# Fitting an antibody to the surface of ThiS

The site on ThiS, a thiamine biosynthesis protein from Corynebacterium, posed a mixed chemical problem. Charged side chains, nonpolar groups and exposed backbone lay close together, and any polar group that a binder buried would need a partner to replace the water it lost.

Target sequence: MDIYINDIPTAIESPQLTDIISNHCNGIRRGIAVAINQRVIPRSQWDTTTVTAGDHLDILTAVQGG

Starting antibody Fv: VH: QVQLQESGPGLVKPSETLSLTCTVSGGSIDDILDLWGWIRQPPGKGLEWIGSIYDDGSTDYNPSLKSRVTISVDTSKNQFSLKMNSMTAADTAVYYCARLDLAFNVSLREITGIFVEYWGQGTLVTVSS VL: QSALTQPPSVSGAPGQRVAISCTGSSANIGAGSSVHWYQQLPRTAPKLLIYGSSFRASGVPDRFSGSQSGTSASLVITGLQPEDEADYFCQSVDSSTGAWVFGTGTKVTVL

This is the structural model for those sequences.
């Protein structure tokens, strides 16, 4: 299925948010913030959040690297 | 779902080192996406941030405490810890471990803060001779 | 380290509206750092109410709302309930250092 991560069309294999974050943030980073369709998703909700086709994700890290 | 429990001595003598441990249950600290911290509250008073440890192992400390504070993680025990040297009566407080999260402004795509998502139950530490 | 300024107490009758101000500076709220709110019931740990200035934490009723403007933020409780009697703390960060700053705390009394 296809979604948008930081405005980039991205094909994903799993709709689970934690899998999407893990695949996107491959490497060392210092904290991650996520929104889906302009709604901030707190860390406690990541494990229970799934995306649907066409969703717009914003994924930010506090440390730009990797 | 994630639960946090502080453990350690309730009484510390002046000049000695406080050592507290936070045990995480209902999730794994091994998850590289987690942020953790320590906050304290003197009895009947406000809240004071002690420090944070990030998923890459880096730390930020309250500048007023930085010289005497160390926060560390032991993933094999699903725990993170606080060590605070040179305790005085002013350090008497309830100590909370915490799971932290980041806030951001979606429109500007900027991280705008860090906050406590889950608080531990708290443990009173009294510094007394 | 500076504290965010809150009124020491506010009160209201059941069903009424109360507002709690949280006044910071150009170094924190005024620089665009978000404001978070915690509720602390007597002899308990704090609990997250509002994060990112306006987002309610899971399980928090929609009668709690937060906003931010200029160097200040506000927590509003509508339809005040007896169980809302607690201490409330705001929190932000210094935008240049990342150091946390907590509010001085507000006791809400339900009359």
């Amino acid at each position: 299925m296809d979604i948008y991560i930081n405005d980039i069309p991205t094909a994903i294999e799993s709709p689970q948010l934690t899998d999407i974050i893990s695949n996107h943030c491959n490497g060392i980073r210092r904290g991650i913030a996520v929104a889906i369709n302009q709604r901030v998703i707190p860390r406690s909700q990541w494990d229970t959040t799934t995306v649907t086709a066409g969703d717009h994700l914003d994924i930010l890290t506090a440390v730009q690297g990797g | 779902q994630v639960q946090l429990q502080e453990s350690g001595p309730g009484l510390v003598k002046p000049s000695e080192t406080l050592s507290l441990t936070c045990t995480v249950s209902g999730g794994s600290i091994d998850d590289i996406l987690d942020l953790w911290g320590w906050i304290r509250q003197p009895p009947g008073k406000g809240l004071e941030w002690i420090g944070s440890i990030y998923d890459d192992g880096s730390t930020d400390y309250n500048p007023s405490l930085k010289s005497r504070v160390t926060i560390s993680v032991d993933t094999s025990k699903n725990q993170f810890s606080l060590k605070m040297n040179s305790m005085t009566a002013a350090d008497t407080a309830v100590y909370y471990c915490a799971r932290l999260d980041l806030a951001f402004n979606v429109s500007l795509r900027e991280i705008t803060g860090i906050f406590v998502e889950y608080w531990g139950q708290g443990t009173l530490v009294t510094v007394s001779s | 380290q500076s504290a965010l300024t809150q009124p020491p107490s506010v009160s209201g009758a059941p069903g009424q509206r109360v507002a709690i101000s949280c006044t910071g500076s150009s170094a924190n709220i005024g620089a665009g750092s978000s404001v978070h709110w915690y509720q602390q019931l007597p002899r308990t740990a704090p609990k997250l109410l509002i994060y990112g200035s306006s987002f309610r934490a899971s399980g928090v009723p929609d009668r709690f709302s937060g906003s931010q403007s200029g160097t200040s933020a506000s927590l509003v409780i509508t339809g005040l309930q007896p169980e809302d009697e607690a201490d409330y703390f705001c929190q932000s960060v210094d935008s240049s250092t990342g150091a946390w700053v907590f509010g001085t705390g507000t006791k809400v009394t339900v009359l």

No laboratory measurement was made; structures and outcomes alike were computed. Antibody residues are marked HC (heavy chain) or LC (light chain), and unmarked residues belong to the target. Numbering is sequential along each chain. Each design added a mutation to the running best, initially the starting antibody.

## 1. HC L33Q

The predicted effect of HC L33Q on binding was strongly favorable. The starting antibody had no reliable placement on ThiS. Now HC Gln33, in CDR-H1, nestled against Gly31, Ile32, Arg43 and Trp46 and hydrogen-bonded to the Ile32 backbone. An amide can satisfy exposed backbone as leucine cannot, which may have anchored the loop. This design became the running best.

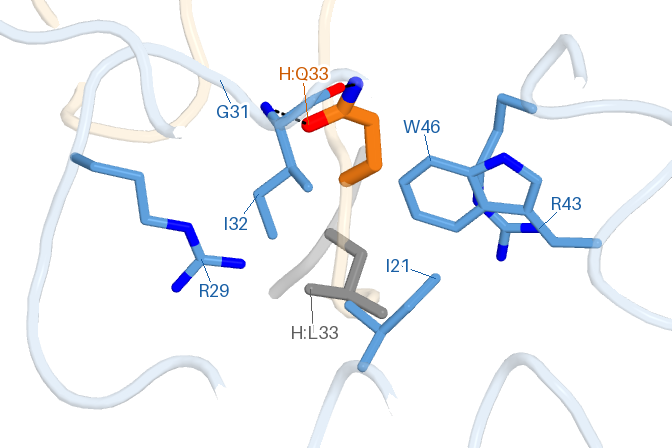
HC L33Q near Gly31, Ile32, Arg43 and Trp46, with the old side chain gray, the new one orange and target residues blue. Throughout, dashed lines are the polar contacts of just the one model drawn; the text follows the consensus of the predictions, so the two can differ.

## 2. HC D56E

Versus the running best, HC D56E was predicted to bind far worse. In CDR-H2, HC Asp56 had touched Arg29 and Arg30, its backbone hydrogen-bonded to that of Arg29. Glutamate gained a salt bridge to Arg30 but left Arg29, and CDR-H1 contacts shifted. The extra methylene apparently disturbed a close fit.

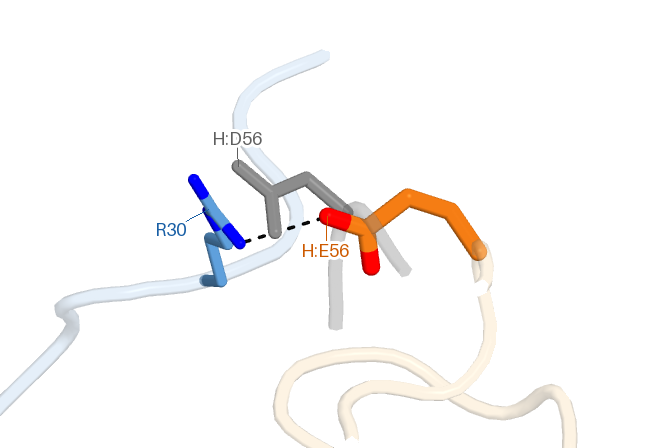
HC D56E beside Arg30, with the old binder laid onto the new pose.

## 3. HC S58F

With HC S58F present, the antibody's modelled hold loosened greatly. HC Ser58, also in CDR-H2, had hydrogen-bonded to Arg30, whereas phenylalanine merely rested against it. HC Ile32 also lost touch with Ile21 and Trp46, suggesting that the ring's bulk had consequences beyond its own loop.

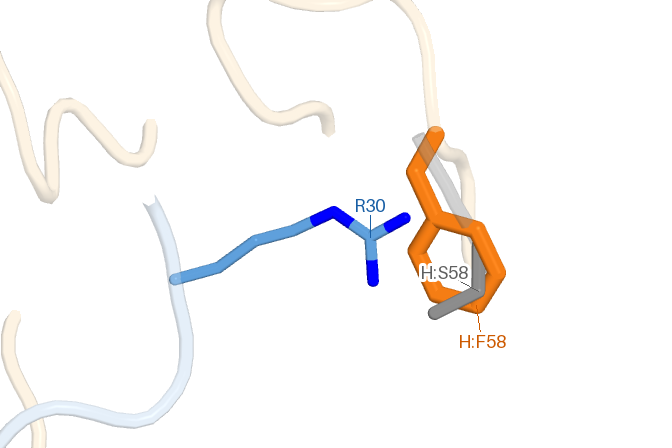
HC S58F beside Arg30.

## 4. HC V106P

Tighter binding was computed for HC V106P. In CDR-H3, proline kept valine's contacts with Ala35, Gln38 and Asp58 and added Val40. Nearby, HC Ser107 gained a hydrogen bond to Gln38, and HC Ile111 reached Ala62. Proline restricts the backbone and may have steadied a useful loop shape. The mutation joined HC L33Q in the running best.

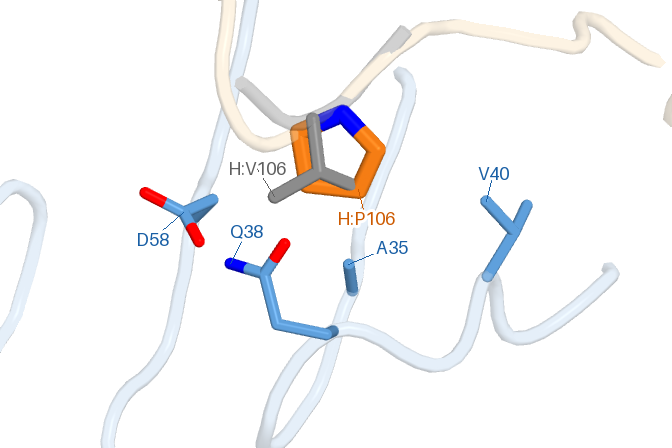
HC V106P with Ala35, Gln38, Val40 and Asp58.

## 5. HC D55N

HC D55N was expected to leave the antibody binding less tightly. HC Asp55, in CDR-H2, had formed a salt bridge with Arg29. Asparagine, similar in shape but neutral, kept the backbone hydrogen bond to Arg30 yet lost Arg29, which pointed to a role for the charge.

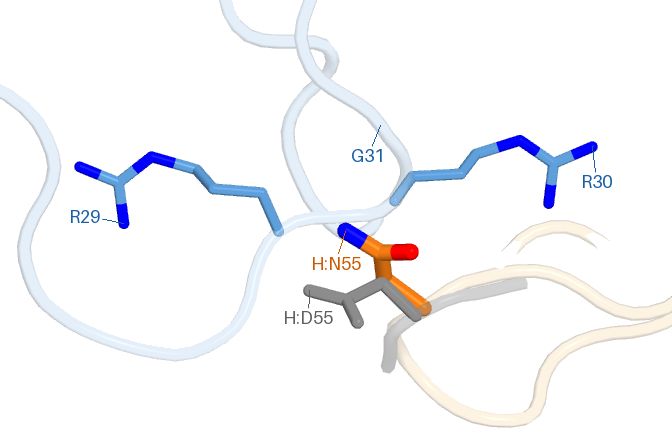
HC D55N near Arg29, Arg30 and Gly31.

## 6. HC D101E

Predicted binding after HC D101E was much weaker. Like the original aspartate, this CDR-H3 glutamate touched Pro42 and Arg43 and hydrogen-bonded to the Arg43 backbone, so its own contacts did not explain the result. HC Gln33, however, lost Gly31 and Arg43; perhaps the longer side chain displaced it.

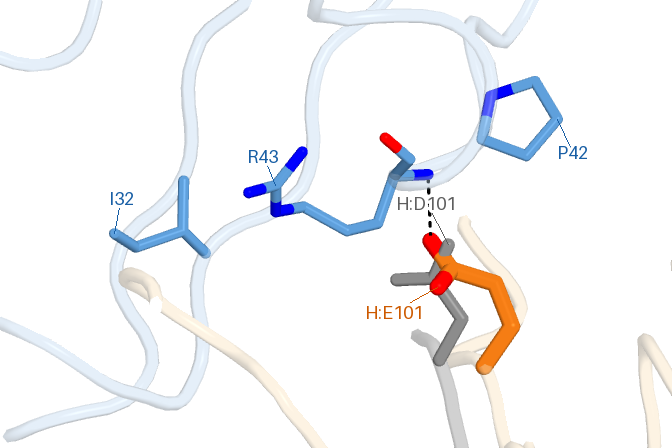
HC D101E near Ile32, Pro42 and Arg43.

## 7. HC Q33L

The computed effect of HC Q33L, which restored the starting residue, was severely detrimental. Leucine still touched Ile32 and Trp46, but lost Gly31, Arg43 and the hydrogen bond to the Ile32 backbone. A new salt bridge from HC Asp34 to Arg43 did not compensate. Nonpolar contact alone seemed insufficient here.

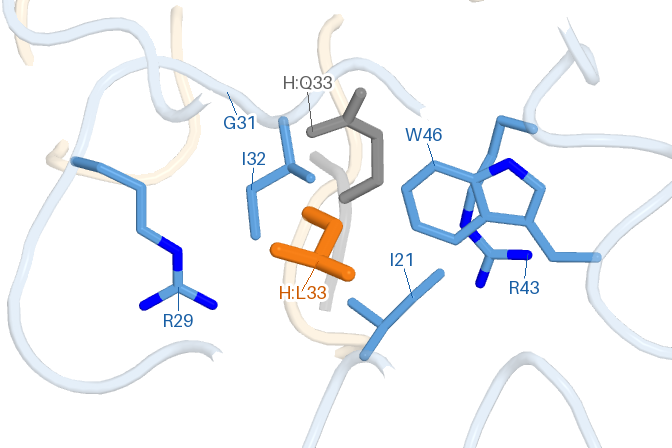
HC Q33L near Gly31, Ile32, Arg43 and Trp46.

## 8. HC E117Q

Against the running best, HC E117Q bound far worse in the prediction. HC Glu117, in CDR-H3, had hydrogen-bonded to both the side chain and backbone of Ser44. Glutamine lay against Arg43 and Ser44 without either bond, and LC Tyr51 lost Val40. A carboxylate, the stronger acceptor, probably suited Ser44 better than an amide.

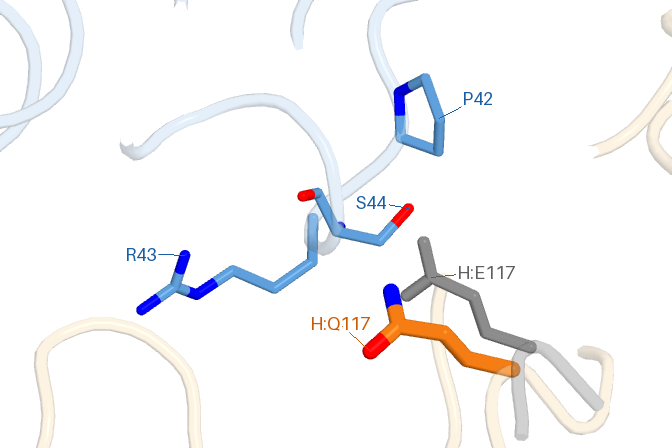
HC E117Q near Pro42, Arg43 and Ser44.

## 9. HC and LC contacts in design: LC F55L

Once LC F55L was present, the predicted grip loosened. LC Phe55, in CDR-L2, had spanned Arg39 and Val40; leucine reached only Val40, and several CDR-H3 contacts disappeared too. A flat aromatic ring can lie along an arginine, which the smaller, branched leucine apparently could not match.

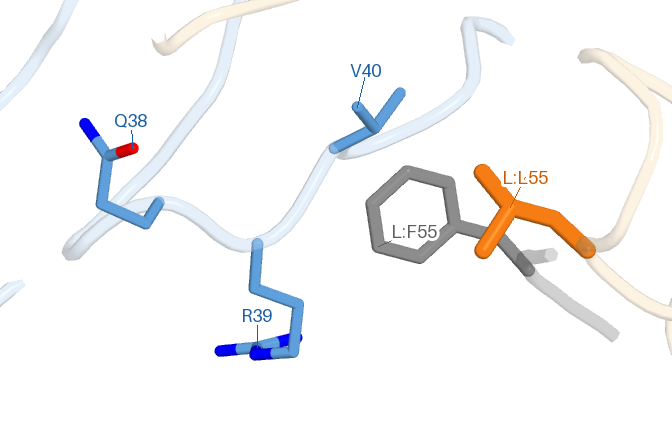
LC F55L near Gln38, Arg39 and Val40.

## 10. HC F104M

The computation gave tighter binding for HC F104M. In CDR-H3, methionine kept phenylalanine's contacts with Ala33, Val34, Ala35, Asp58 and Leu60 but gave up Val40, while HC Pro106 lost Asp58. These contacts did not explain the gain, though a flexible side chain might fit the largely nonpolar strands more comfortably. The mutation was carried into the running best.

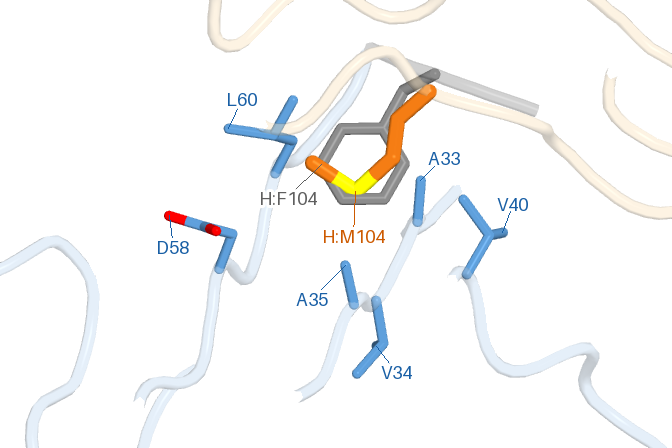
HC F104M with Ala33, Val34, Ala35, Val40, Asp58 and Leu60.

## 11. HC D55P

HC D55P left the antibody with weaker expected binding. Proline still touched Arg30, but aspartate's salt bridge to Arg29 and backbone hydrogen bond to Arg30 both vanished. Having neither a charge nor a backbone NH, proline seemed poorly equipped for this position.

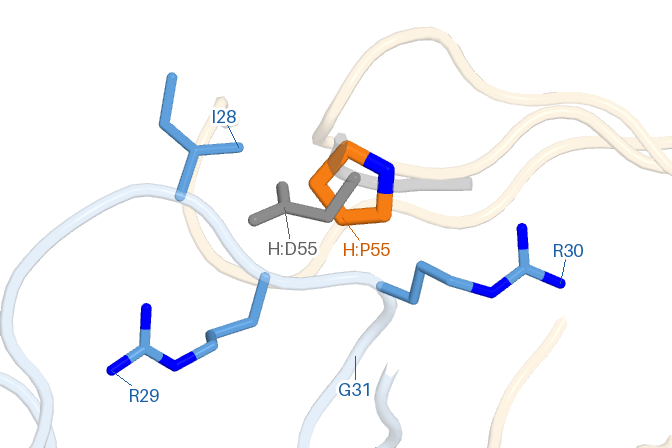
HC D55P near Ile28, Arg29, Arg30 and Gly31.

## 12. HC D55Y

Modelled binding after HC D55Y was weaker. Tyrosine preserved the backbone bond to Arg30, touched both arginines and added Ile28, but could not form a salt bridge. Asparagine, proline and tyrosine had all forfeited that bridge to Arg29, making the lost charge the likeliest common cause.

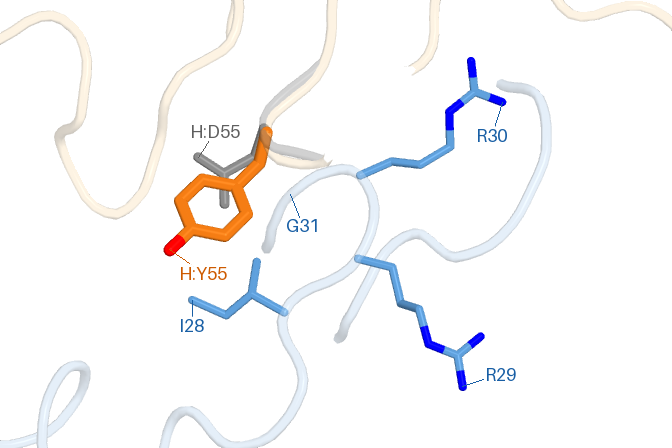
HC D55Y near Ile28, Arg29, Arg30 and Gly31.

## 13. HC S58W

The predicted effect of HC S58W was detrimental. Tryptophan leaned on Arg30 without serine's hydrogen bond, and HC Tyr54 lost its own bond to that arginine. The penalty was milder than with phenylalanine, although on a different running best, so ring size alone did not explain its magnitude.

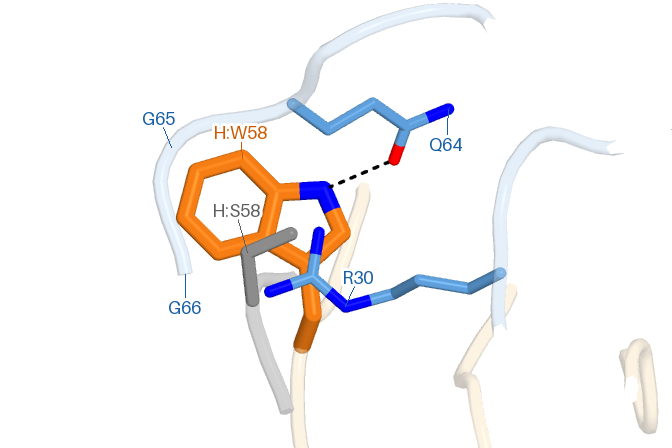
HC S58W with Arg30, Gln64, Gly65 and Gly66.

## 14. HC E117D

Compared with the running best, HC E117D was predicted to bind worse. Aspartate kept the charge and the hydrogen bond to the Ser44 side chain but missed its backbone, and HC Tyr118 lost Ser44. Taken with the glutamine result, this suggested that both charge and reach mattered.

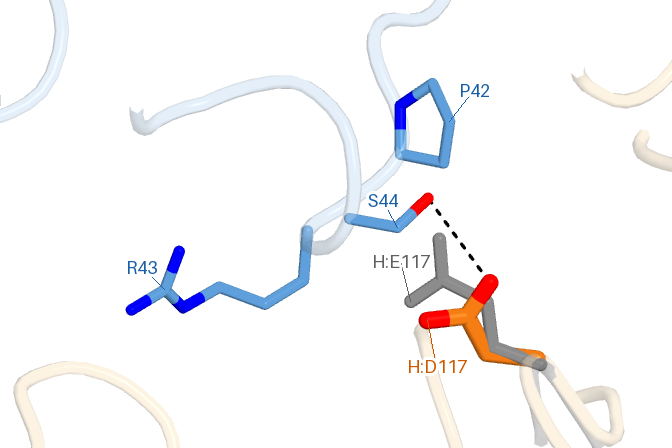
HC E117D near Pro42, Arg43 and Ser44.

## 15. HC S58E

With HC S58E in place, the computed hold slackened sharply. Glutamate replaced serine's hydrogen bond with a salt bridge to Arg30, while HC Ile32 lost Trp46 and its backbone bond to Arg29. Every replacement tried here was larger than serine and unsettled HC Ile32, so space probably mattered more than complementary charge.

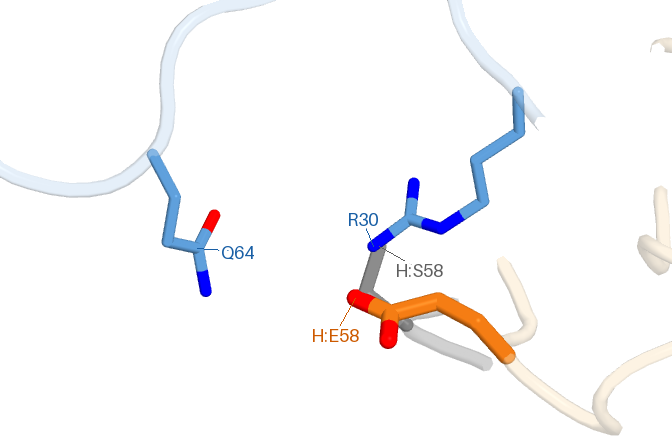
HC S58E with Arg30 and Gln64.

## 16. HC D56E

Much weaker binding was computed for HC D56E, now added to a running best that included HC Pro106 and HC Met104. Glutamate again traded the Arg29 contacts for a salt bridge to Arg30, and HC Asp55 lost its backbone bond to Arg30. The new ion pair apparently could not repay the disrupted backbone pairing.

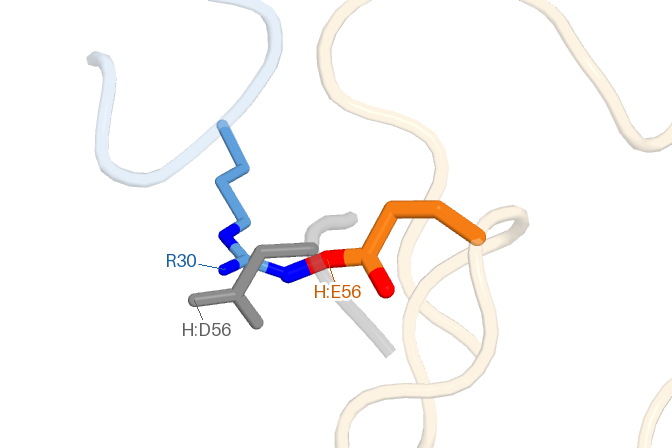
HC D56E beside Arg30, with the old binder overlaid on the new pose.

## 17. HC Y54F

HC Y54F was expected to leave the antibody binding about as tightly. In CDR-H2, phenylalanine kept the ring contact with Arg30 and dropped tyrosine's hydrogen bond. The hydroxyl therefore seemed dispensable, and the loss of that bond probably explained little in earlier designs. The running best kept tyrosine.

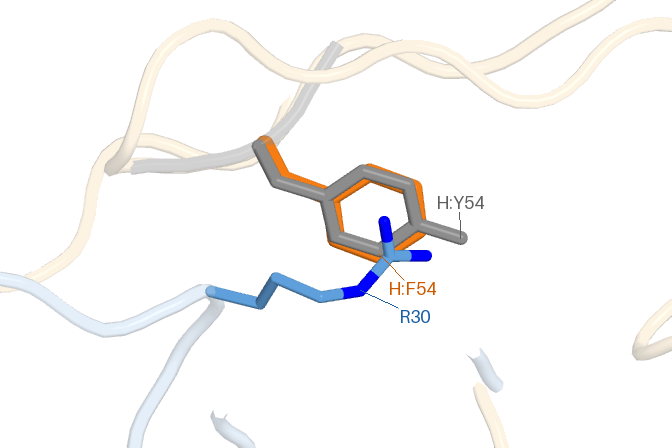
HC Y54F beside Arg30.

## What ThiS wanted from a binder

The overall best was design 10, combining HC L33Q, V106P and F104M. Its interface was predicted with confidence, and its computed binding far exceeded that of the starting antibody.

Final sequence: VH: QVQLQESGPGLVKPSETLSLTCTVSGGSIDDIQDLWGWIRQPPGKGLEWIGSIYDDGSTDYNPSLKSRVTISVDTSKNQFSLKMNSMTAADTAVYYCARLDLAMNPSLREITGIFVEYWGQGTLVTVSS VL: QSALTQPPSVSGAPGQRVAISCTGSSANIGAGSSVHWYQQLPRTAPKLLIYGSSFRASGVPDRFSGSQSGTSASLVITGLQPEDEADYFCQSVDSSTGAWVFGTGTKVTVL

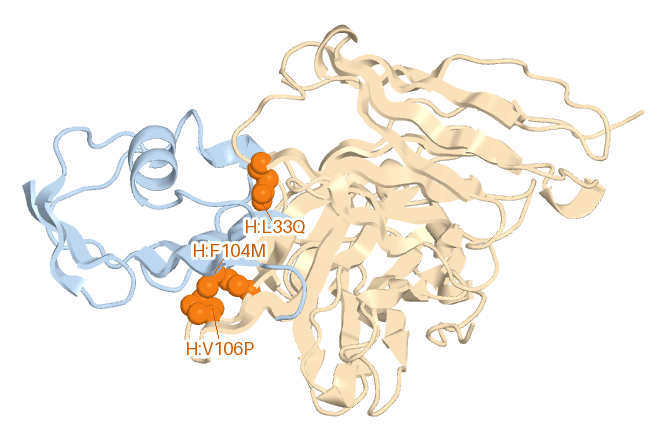
The final complex, with the target pale blue, the binder pale orange and side chains that differ from the start as orange spheres.

The predictions favored polar groups placed precisely against target backbone: HC Gln33 at Ile32, HC Asp101 at Arg43, and HC Glu117 at Ser44. Around Arg29 and Arg30, they favored short acids at HC 55 and 56 and a small serine at HC 58, with either aromatic ring tested serving at HC 54.

Over the strand surface around Ala35, they preferred flexible, nonpolar HC Met104 and rigid HC Pro106, with aromatic LC Phe55 covering Arg39 and Val40. Salt bridges from HC Asp31 to Arg43, HC Asp60 to Arg30, and HC Arg109 to Asp7 and Asp58 also appeared, but were never tested by mutation.

The changes to avoid, by these predictions, were leucine at HC 33 or LC 55, neutralizing HC 55 or 117, enlarging HC 58, and exchanging aspartate and glutamate at HC 56, 101 or 117. Even on this arginine-rich surface, a new salt bridge did not improve modelled binding when the surrounding fit was disturbed.